# Stepwise mutation of a minibinder against an Amycolatopsis GAF domain-containing protein

The starting design is a 64-residue, two-helix minibinder that lies along a helix of its target, a GAF domain-containing protein from Amycolatopsis. All structures and effects described here are computed, and none rests on a binding measurement.

Target sequence: MPEPDELDRAFARLSEHAAKAREAMRRWQQYQISAELAATERRIIPLTASHDQERYPRLDYLDPYFLAATDKPRLLTALLTTALQHTDAEAGNVQLTGANGLRIVTQRGFAPSFLEFFAVVGTTGSACASALTRAQAVTVPDVTLSPLFDDRSREVLFEANVRTVRSIPLPDPATGAVLGVLSVHHHRKDGLAAVDTTLLTVLARAAGRALRWNMLTDNGFRGP

Starting binder sequence: SLKFTPEGAEKLLKYAKNLIEEAKDILEKYSNKDVYKVYKDLESSYNYFKKLYEAYKAEKEKQQ

Here is the predicted structure of the unmutated complex.
Amino acid sequence: MPEPDELDRAFARLSEHAAKAREAMRRWQQYQISAELAATERRIIPLTASHDQERYPRLDYLDPYFLAATDKPRLLTALLTTALQHTDAEAGNVQLTGANGLRIVTQRGFAPSFLEFFAVVGTTGSACASALTRAQAVTVPDVTLSPLFDDRSREVLFEANVRTVRSIPLPDPATGAVLGVLSVHHHRKDGLAAVDTTLLTVLARAAGRALRWNMLTDNGFRGP
Amino acid sequence: SLKFTPEGAEKLLKYAKNLIEEAKDILEKYSNKDVYKVYKDLESSYNYFKKLYEAYKAEKEKQQ
Repeated sequence: MPEPDELDRAFARLSEHAAKAREAMRRWQQYQISAELAATERRIIPLTASHDQERYPRLDYLDPYFLAATDKPRLLTALLTTALQHTDAEAGNVQLTGANGLRIVTQRGFAPSFLEFFAVVGTTGSACASALTRAQAVTVPDVTLSPLFDDRSREVLFEANVRTVRSIPLPDPATGAVLGVLSVHHHRKDGLAAVDTTLLTVLARAAGRALRWNMLTDNGFRGP
Repeated sequence: SLKFTPEGAEKLLKYAKNLIEEAKDILEKYSNKDVYKVYKDLESSYNYFKKLYEAYKAEKEKQQ
């Protein structure tokens, strides 16, 4: 039988009200993130110079129904697909930030040897590592002339026929912390126009918000 | 009852802060792991929400 207890009653009230407060905070955050994601379309359209047959989603990950049903790899694959379509990049990947650095979650256009070498990237020796540590977009017009790469990374990139790299962080909307990195690669030097950096940055900011939405729905990050 | 407005966020911050203080008051009187977990979970949610709301306000102020 339950005993009458001042602590038990105080805890029951506290627990109920705390749960309601946390849910209300979660819903307010999701509403504001959704509103920001819905506004992203207006920023994308002029950057693509096109309203062609491809729907944005290209930006499907901005739709609450998609966000509720997706997981992080599916979300980030949608981001990567859009980025490759609008930059004419030959290859690209998206990494998530973890305890050991950046881990590739989705990719297109890379051989297994590349993926094995770049499976986990620390804080130095590459454009994506620089994007992570600086929390800023990093553009490398020609990897053969860049001081950002160590010799091993440069060699692997060169063997993969990579000359231009752009790495864009996916920022947490509240803290600015780098949740992941989007990278696109061209086989020729000077492969990216300046407008592509603006487009990728808008896409990456939206993806950071979508990742946070996913975390809020998933009650935090759930690893595999 | 929940308002998806700046005013709603301000009220929610105040309400959550008061609950955090209630939890602290209980923990000053009792050693209780369940109250402590509620306190830590609420504090974590509050801290992130406050940061998100402050970032939202800062962005709105730059648009003037």

The binder's first helix runs past target Ala10, Leu14, His17 and Met25. Its second extends from target Phe11 to Gln29 and reaches the target loop around Asp172. Both helices and the binder's N-terminal loop meet target Trp28. Each step mutates the baseline, meaning the best design so far.

## Step 1: Phe4Ile + Leu42Tyr

Binder Phe4, in the N-terminal loop, rests on target Arg27, Trp28 and Tyr31, while Leu42, in the second helix, grazes Ala18, Ala21, Arg22 and Met25. Together the mutations are predicted to hurt binding. The pose changes, placing Ile4 by target Leu7, Asp8 and Phe11, and Tyr42 against Leu14, His17, Ala18 and Ala21. A lost aromatic anchor or added bulk could be responsible.

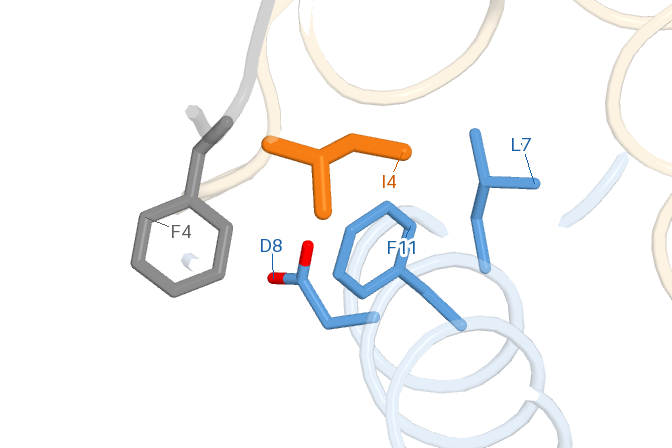
Phe4Ile near target Leu7, Asp8 and Phe11, baseline superposed, with the old side chain gray, the new one orange and target residues blue. The close-ups each come from a single predicted structure, whose polar contacts are dashed; only those that persist from model to model count as bonds in the text.

## Step 2: Ala16Glu + Phe49Leu

Binder Ala16, in the first helix, touches target Met25; Phe49, in the second, covers Met25, Trp28 and Gln29. Should both be replaced, recognition is expected to deteriorate sharply. No reliable pose emerges, possibly because a carboxylate is poorly accommodated against methionine.

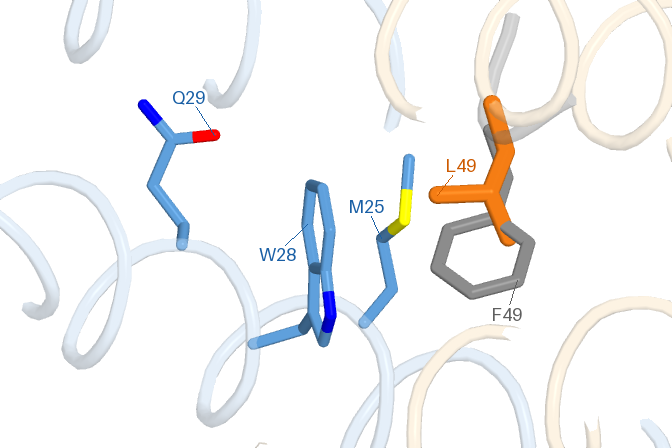
Phe49Leu with target Met25, Trp28 and Gln29.

## Step 3: Phe49Arg + Leu52Gln

Binder Phe49 lies on the Met25 and Trp28 patch of the target, and Leu52 spans target Gln29, Pro173 and Ala174. In this model, the pair leaves the binder far worse at binding. Its placement becomes uncertain, plausibly because polar groups replace hydrophobic packing.

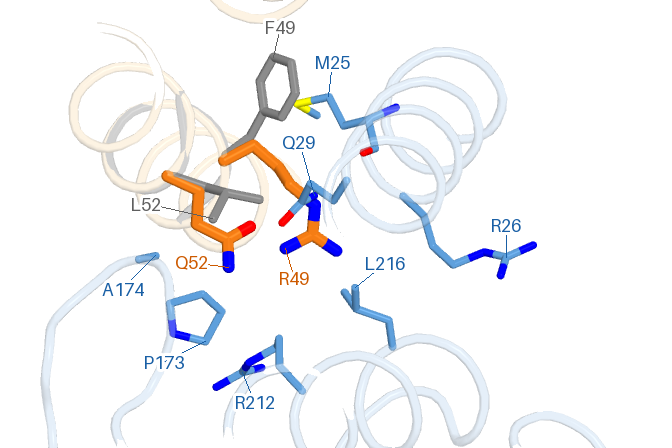
Phe49Arg + Leu52Gln, laid onto the baseline pose, near target Met25, Gln29, Pro173 and Ala174.

## Step 4: Val38Leu + Tyr48Glu

In the second helix, binder Val38 contacts target Phe11 and Leu14. Tyr48 hydrogen-bonds to target Asp172 and Arg212 and lies against Gln29 and Ala174. Swapped into the baseline, the pair barely alters predicted binding. The pose differs, however: Leu38 meets target Lys20 and Ala21, and Glu48 forms a salt bridge with Arg13. These contacts may offset those lost, and the variant is not retained.

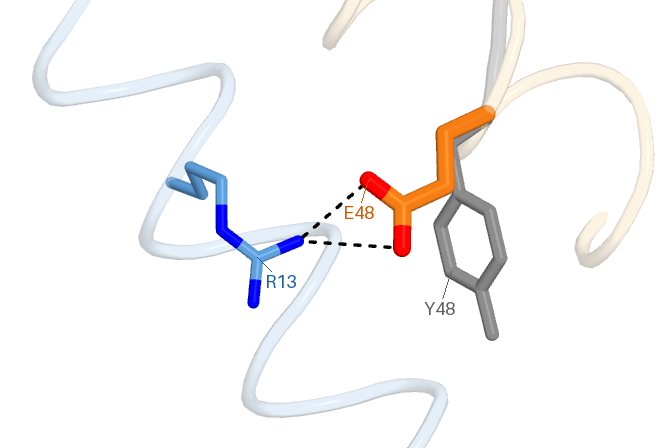
Tyr48Glu with target Arg13, baseline superposed.

## Step 5: Asp34Ala + Ser45Asn

Binder Asp34, early in the second helix, abuts target Phe11, and Ser45 hydrogen-bonds to target Arg22. Following these mutations, the modelled complex shows improved binding and becomes the baseline. Ala34 still touches Phe11, Asn45 meets Arg22 without the hydrogen bond, and binder Tyr30 gains target Pro2. Removing a charge beside an aromatic ring may help, although neither mutation is tested alone.

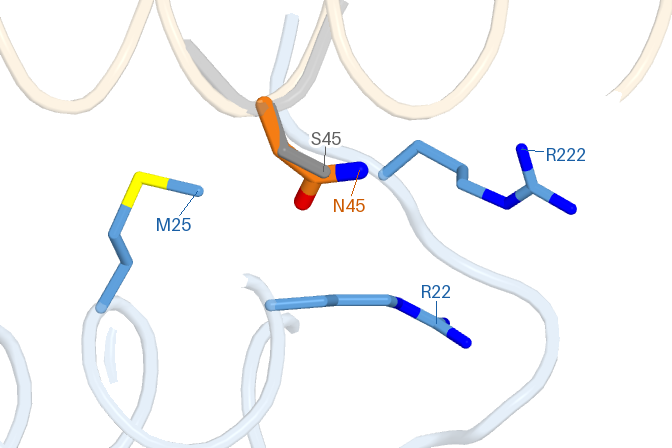
Ser45Asn with target Arg22, Met25 and Arg222.

## Step 6: Phe4Trp + Tyr48Phe

Binder Phe4 sits on target Arg27, Trp28 and Tyr31, and Tyr48 bonds to Asp172 and Arg212. The pair weakens predicted binding. Trp4 keeps the same partners, but Phe48 now lies against target Asp218, Gly220 and Phe221, and binder Ala16 loses Met25. Without a hydroxyl, the ring presumably has less to hold it at its former site.

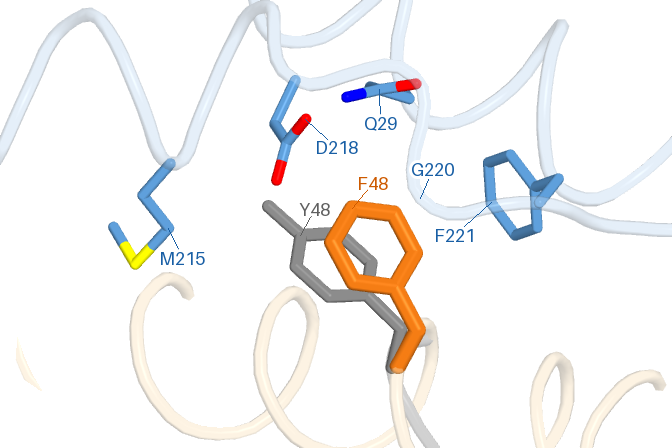
Tyr48Phe near target Asp218, Gly220 and Phe221, baseline superposed.

## Step 7: Ala16Val + Leu42Ala

Binder Ala16 touches target Met25, and Leu42 brushes Ala18, Ala21 and Met25. Evaluated computationally, the combination hurts binding. Val16 retains Met25, Ala42 makes no lasting contact, and binder Asn45 loses target Arg22. Valine's poorer fit in a helix or a gap left by leucine might account for this.

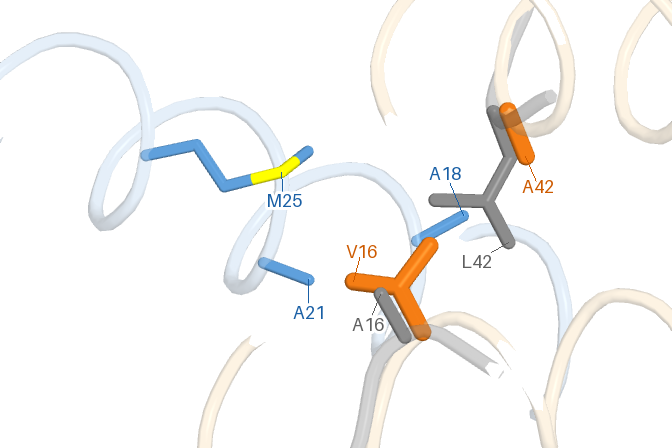
Ala16Val + Leu42Ala with target Ala18, Ala21 and Met25.

## Step 8: Val35Ile + Phe49Leu

Binder Val35, in the second helix, contacts target Phe11, and Phe49 covers Met25, Trp28 and Gln29. With both replaced, recognition is expected to deteriorate. Ile35 keeps Phe11, but Leu49 gives up Gln29, and binder Thr5 and Tyr56 both lose Trp28. Packing around the tryptophan may be looser.

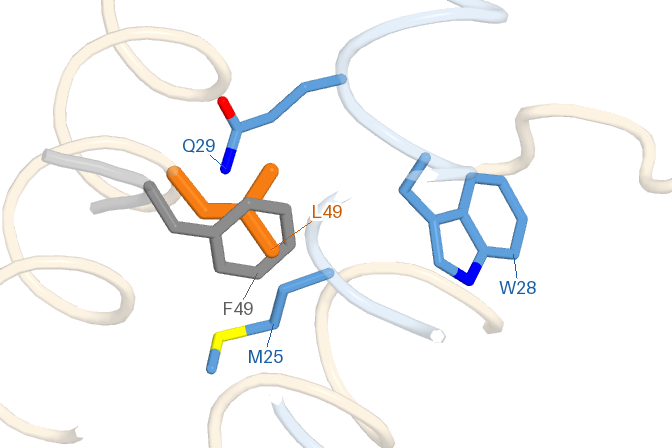
Phe49Leu with target Met25, Trp28 and Gln29.

## Step 9: Asn32Asp + Ala34Glu

Binder Asn32, in the loop between the helices, skims target Leu7, and Ala34 touches Phe11. In this model, the binder appears no better or worse for the change, so the baseline stands. The pose shifts, bringing Asp32 to target Trp28 and Glu34 to Ala24 and a salt bridge with Arg27. That charge pair may compensate for leaving Phe11.

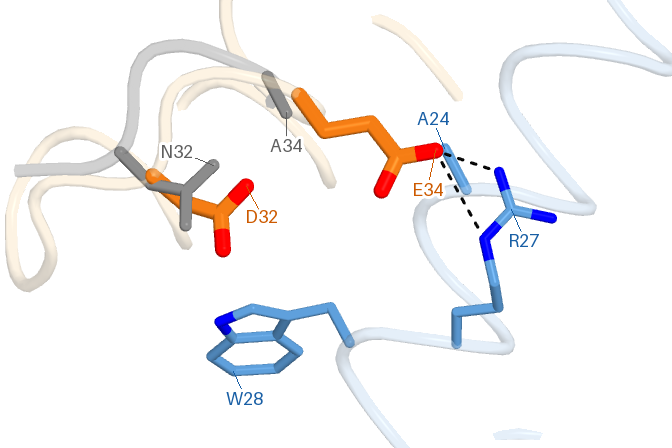
Asn32Asp + Ala34Glu with target Ala24, Arg27 and Trp28, baseline superposed.

## Step 10: Ala9Thr + Tyr48Trp

Binder Ala9, in the first helix, lies on target Trp28, and Tyr48 bridges Asp172 and Arg212. Introduced into the baseline, the pair impairs predicted binding. Thr9 hydrogen-bonds to Trp28, while the backbone bond from binder Thr5 disappears. Trp48 lies against target Met25, Gln29 and Thr217, apparently unable to reproduce the tyrosine's polar bonds.

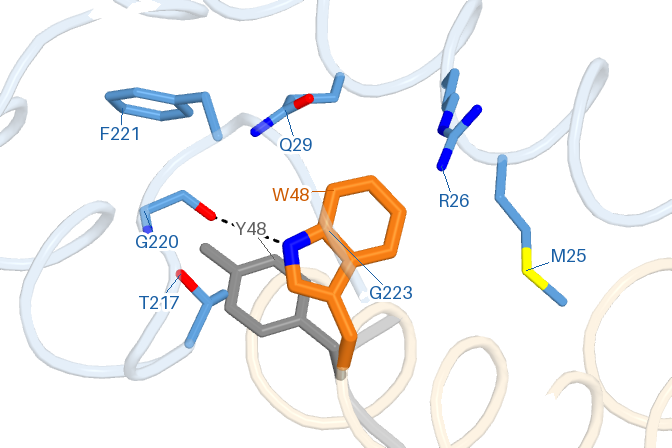
Tyr48Trp near target Met25, Gln29 and Thr217, baseline superposed.

## Step 11: Leu19Tyr + Phe49Val

Binder Leu19, in the first helix, contacts target Leu14 and His17, and Phe49 covers Met25, Trp28 and Gln29. After these mutations, the modelled complex shows improved binding and is carried forward. Both new residues keep their predecessors' partners. Binder Leu12 gains Trp28, Leu42 settles on Ala18 and Asn45 moves from Arg22 to Met25, although Tyr56 loses Trp28.

Tyrosine may offer a broader face to His17, and valine may let its neighbors close in. Smaller size alone is an unlikely explanation, since both Leu49 variants fare worse, and the two contributions cannot be separated.

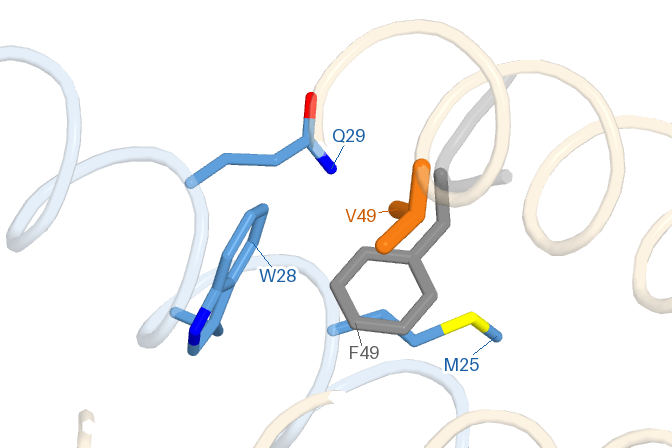
Phe49Val with target Met25, Trp28 and Gln29.

## Step 12: Asn32Tyr + Glu59Val

Binder Asn32 lightly touches target Leu7, and Glu59, near the C-terminus, forms a salt bridge with target Arg205. The pair greatly weakens predicted binding. In a different pose, Tyr32 meets target Trp28 and Tyr31, and Val59 meets Met1. Losing the salt bridge may remove a restraint on orientation.

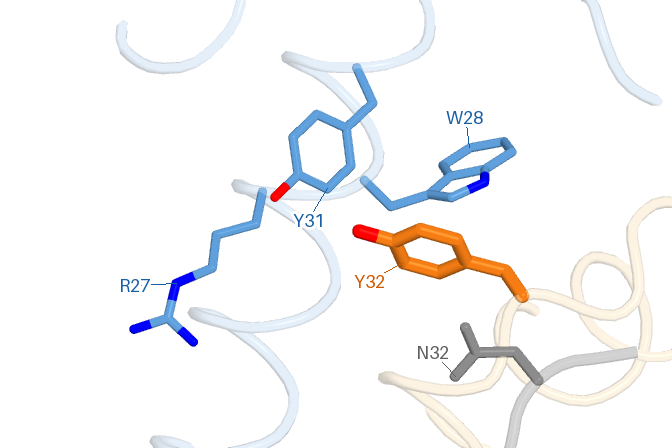
Asn32Tyr with target Arg27, Trp28 and Tyr31, baseline superposed.

## Step 13: Phe4Leu + Ile26Val

Binder Phe4 rests on target Arg27, Trp28 and Tyr31, and Ile26, in the first helix, on Ala10 and Leu14. On evaluation, these mutations are predicted to hurt binding badly. The binder is repositioned, with Leu4 at target Phe11 and Val26 at Trp28. As in step 1, an aliphatic residue at position 4 accompanies a new pose, suggesting that a ring helps set the register.

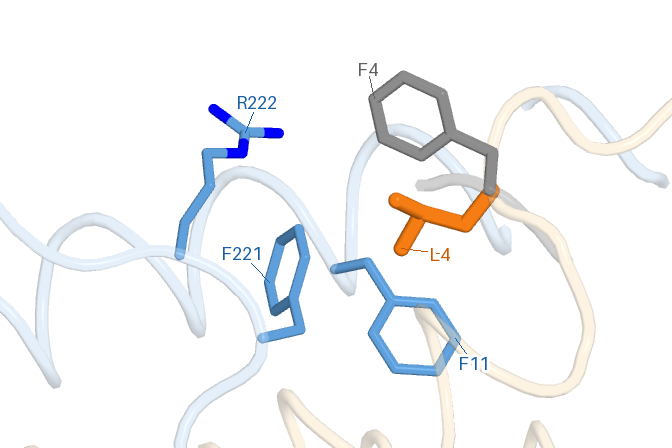
Phe4Leu with target Phe11, Phe221 and Arg222, baseline superposed.

## Step 14: Asp41Arg + Tyr46Gln

In the second helix, binder Asp41 forms a salt bridge with target Arg22, and Tyr46 grazes Met25. Should both be changed, recognition is expected to deteriorate severely. No dependable pose is found. Repulsion between Arg41 and Arg22 is a likely contributor.

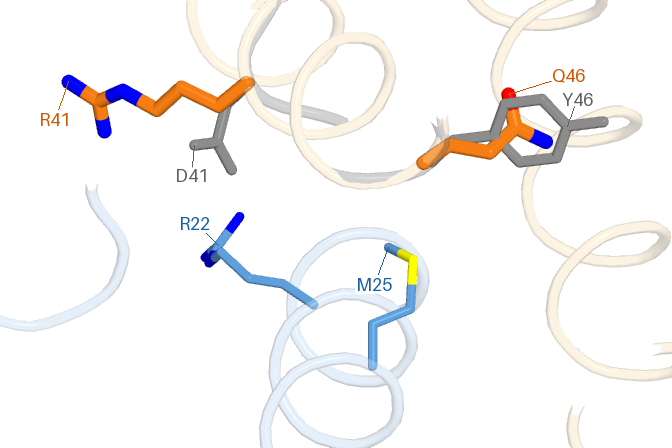
Asp41Arg + Tyr46Gln, laid onto the baseline pose, with target Arg22 and Met25.

## Step 15: Tyr48Trp + Lys51Phe

Binder Tyr48 bonds to target Asp172 and Arg212, and Lys51, a turn further along, lies on Ala174. In this model, the variant appears much worse at binding. It cannot be placed with confidence, perhaps because the bulky rings crowd the target loop while the tyrosine's bonds are lost.

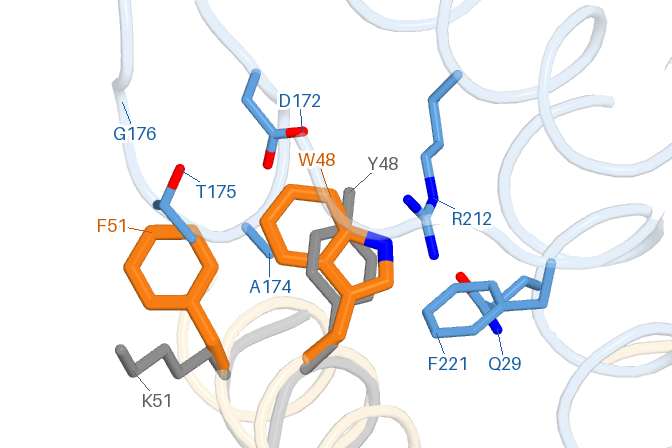
Tyr48Trp + Lys51Phe, laid onto the baseline pose, near target Asp172, Ala174 and Arg212.

## Step 16: Leu12Ile + Tyr30His

Binder Leu12, in the first helix, contacts target Ala24, Met25 and Trp28; Tyr30, in the connecting loop, contacts Pro2 and Leu7. Swapped into the baseline, the pair strongly impairs predicted binding. The pose changes, with Ile12 at target Phe11 and Leu14 and His30 at Trp28. Both original sites may depend on side-chain shape, though the contacts do not show which matters more.

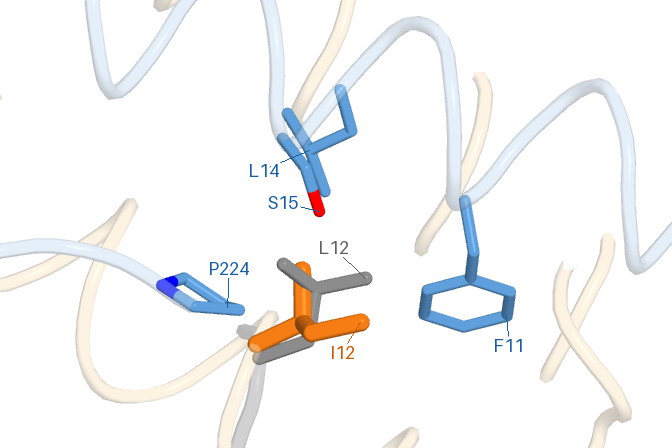
Leu12Ile with target Phe11, Leu14 and Ser15, baseline superposed.

## Step 17: Ser44Asp + Lys51Pro

Binder Ser44, in the second helix, has no persistent target contact, and Lys51 touches target Ala174. Following these mutations, the modelled complex shows greatly impaired binding. The pose differs, and neither new residue steadily engages the target. Proline probably distorts the helix that presents Tyr48 and Leu52.

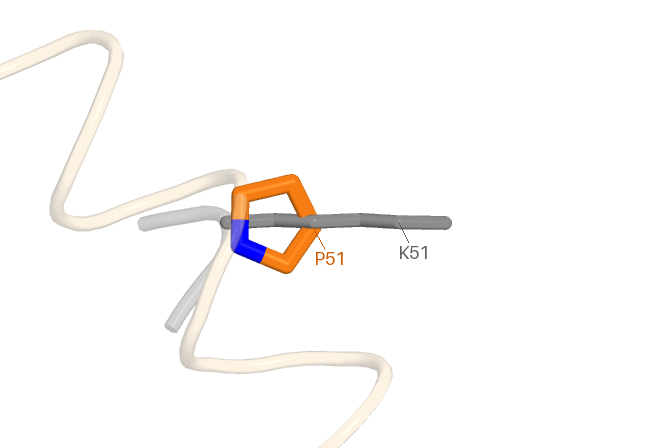
Lys51Pro, baseline superposed, with no target residue close enough to be drawn.

## The final design

The best design comes from step 11 and carries Leu19Tyr + Asp34Ala + Ser45Asn + Phe49Val. It is predicted to bind far better than the starting design, with a confidently modelled interface.

Final binder sequence: SLKFTPEGAEKLLKYAKNYIEEAKDILEKYSNKAVYKVYKDLESNYNYVKKLYEAYKAEKEKQQ

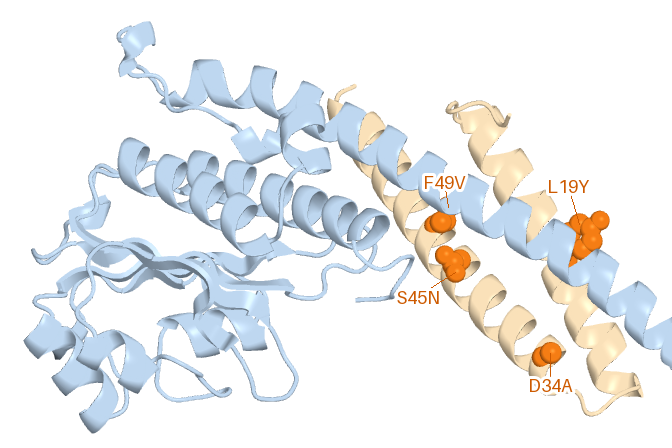
The final complex, with the target pale blue, the binder pale orange and side chains that differ from the start as orange spheres.

## What the target wants from a binder

The predictions favor continuous, largely hydrophobic packing along the target helix. Around target Met25 and Trp28, the binder is best served by phenylalanine at position 4, leucine at 12, alanine at 9 and 16, and valine at 49, supported by Asn45, Leu52 and Tyr53. Toward the other end, binder Tyr19 and Ile26 cover target Leu14, Tyr30 covers Leu7, and the small nonpolar Ala34 and Val35 meet Phe11.

The favored pose also has polar anchors. Binder Tyr48 hydrogen-bonds to target Asp172 and Arg212, and Tyr15 to His17. The acidic binder residues Glu22, Asp41 and Glu59 pair with target Arg13, Arg22 and Arg205, respectively.

The predictions argue against aliphatic residues at binder position 4, other aromatics at 48, charges against target Met25, a positive charge facing Arg22, and proline within the second helix. Because every mutation is tested with a partner, these preferences at individual positions remain inferences.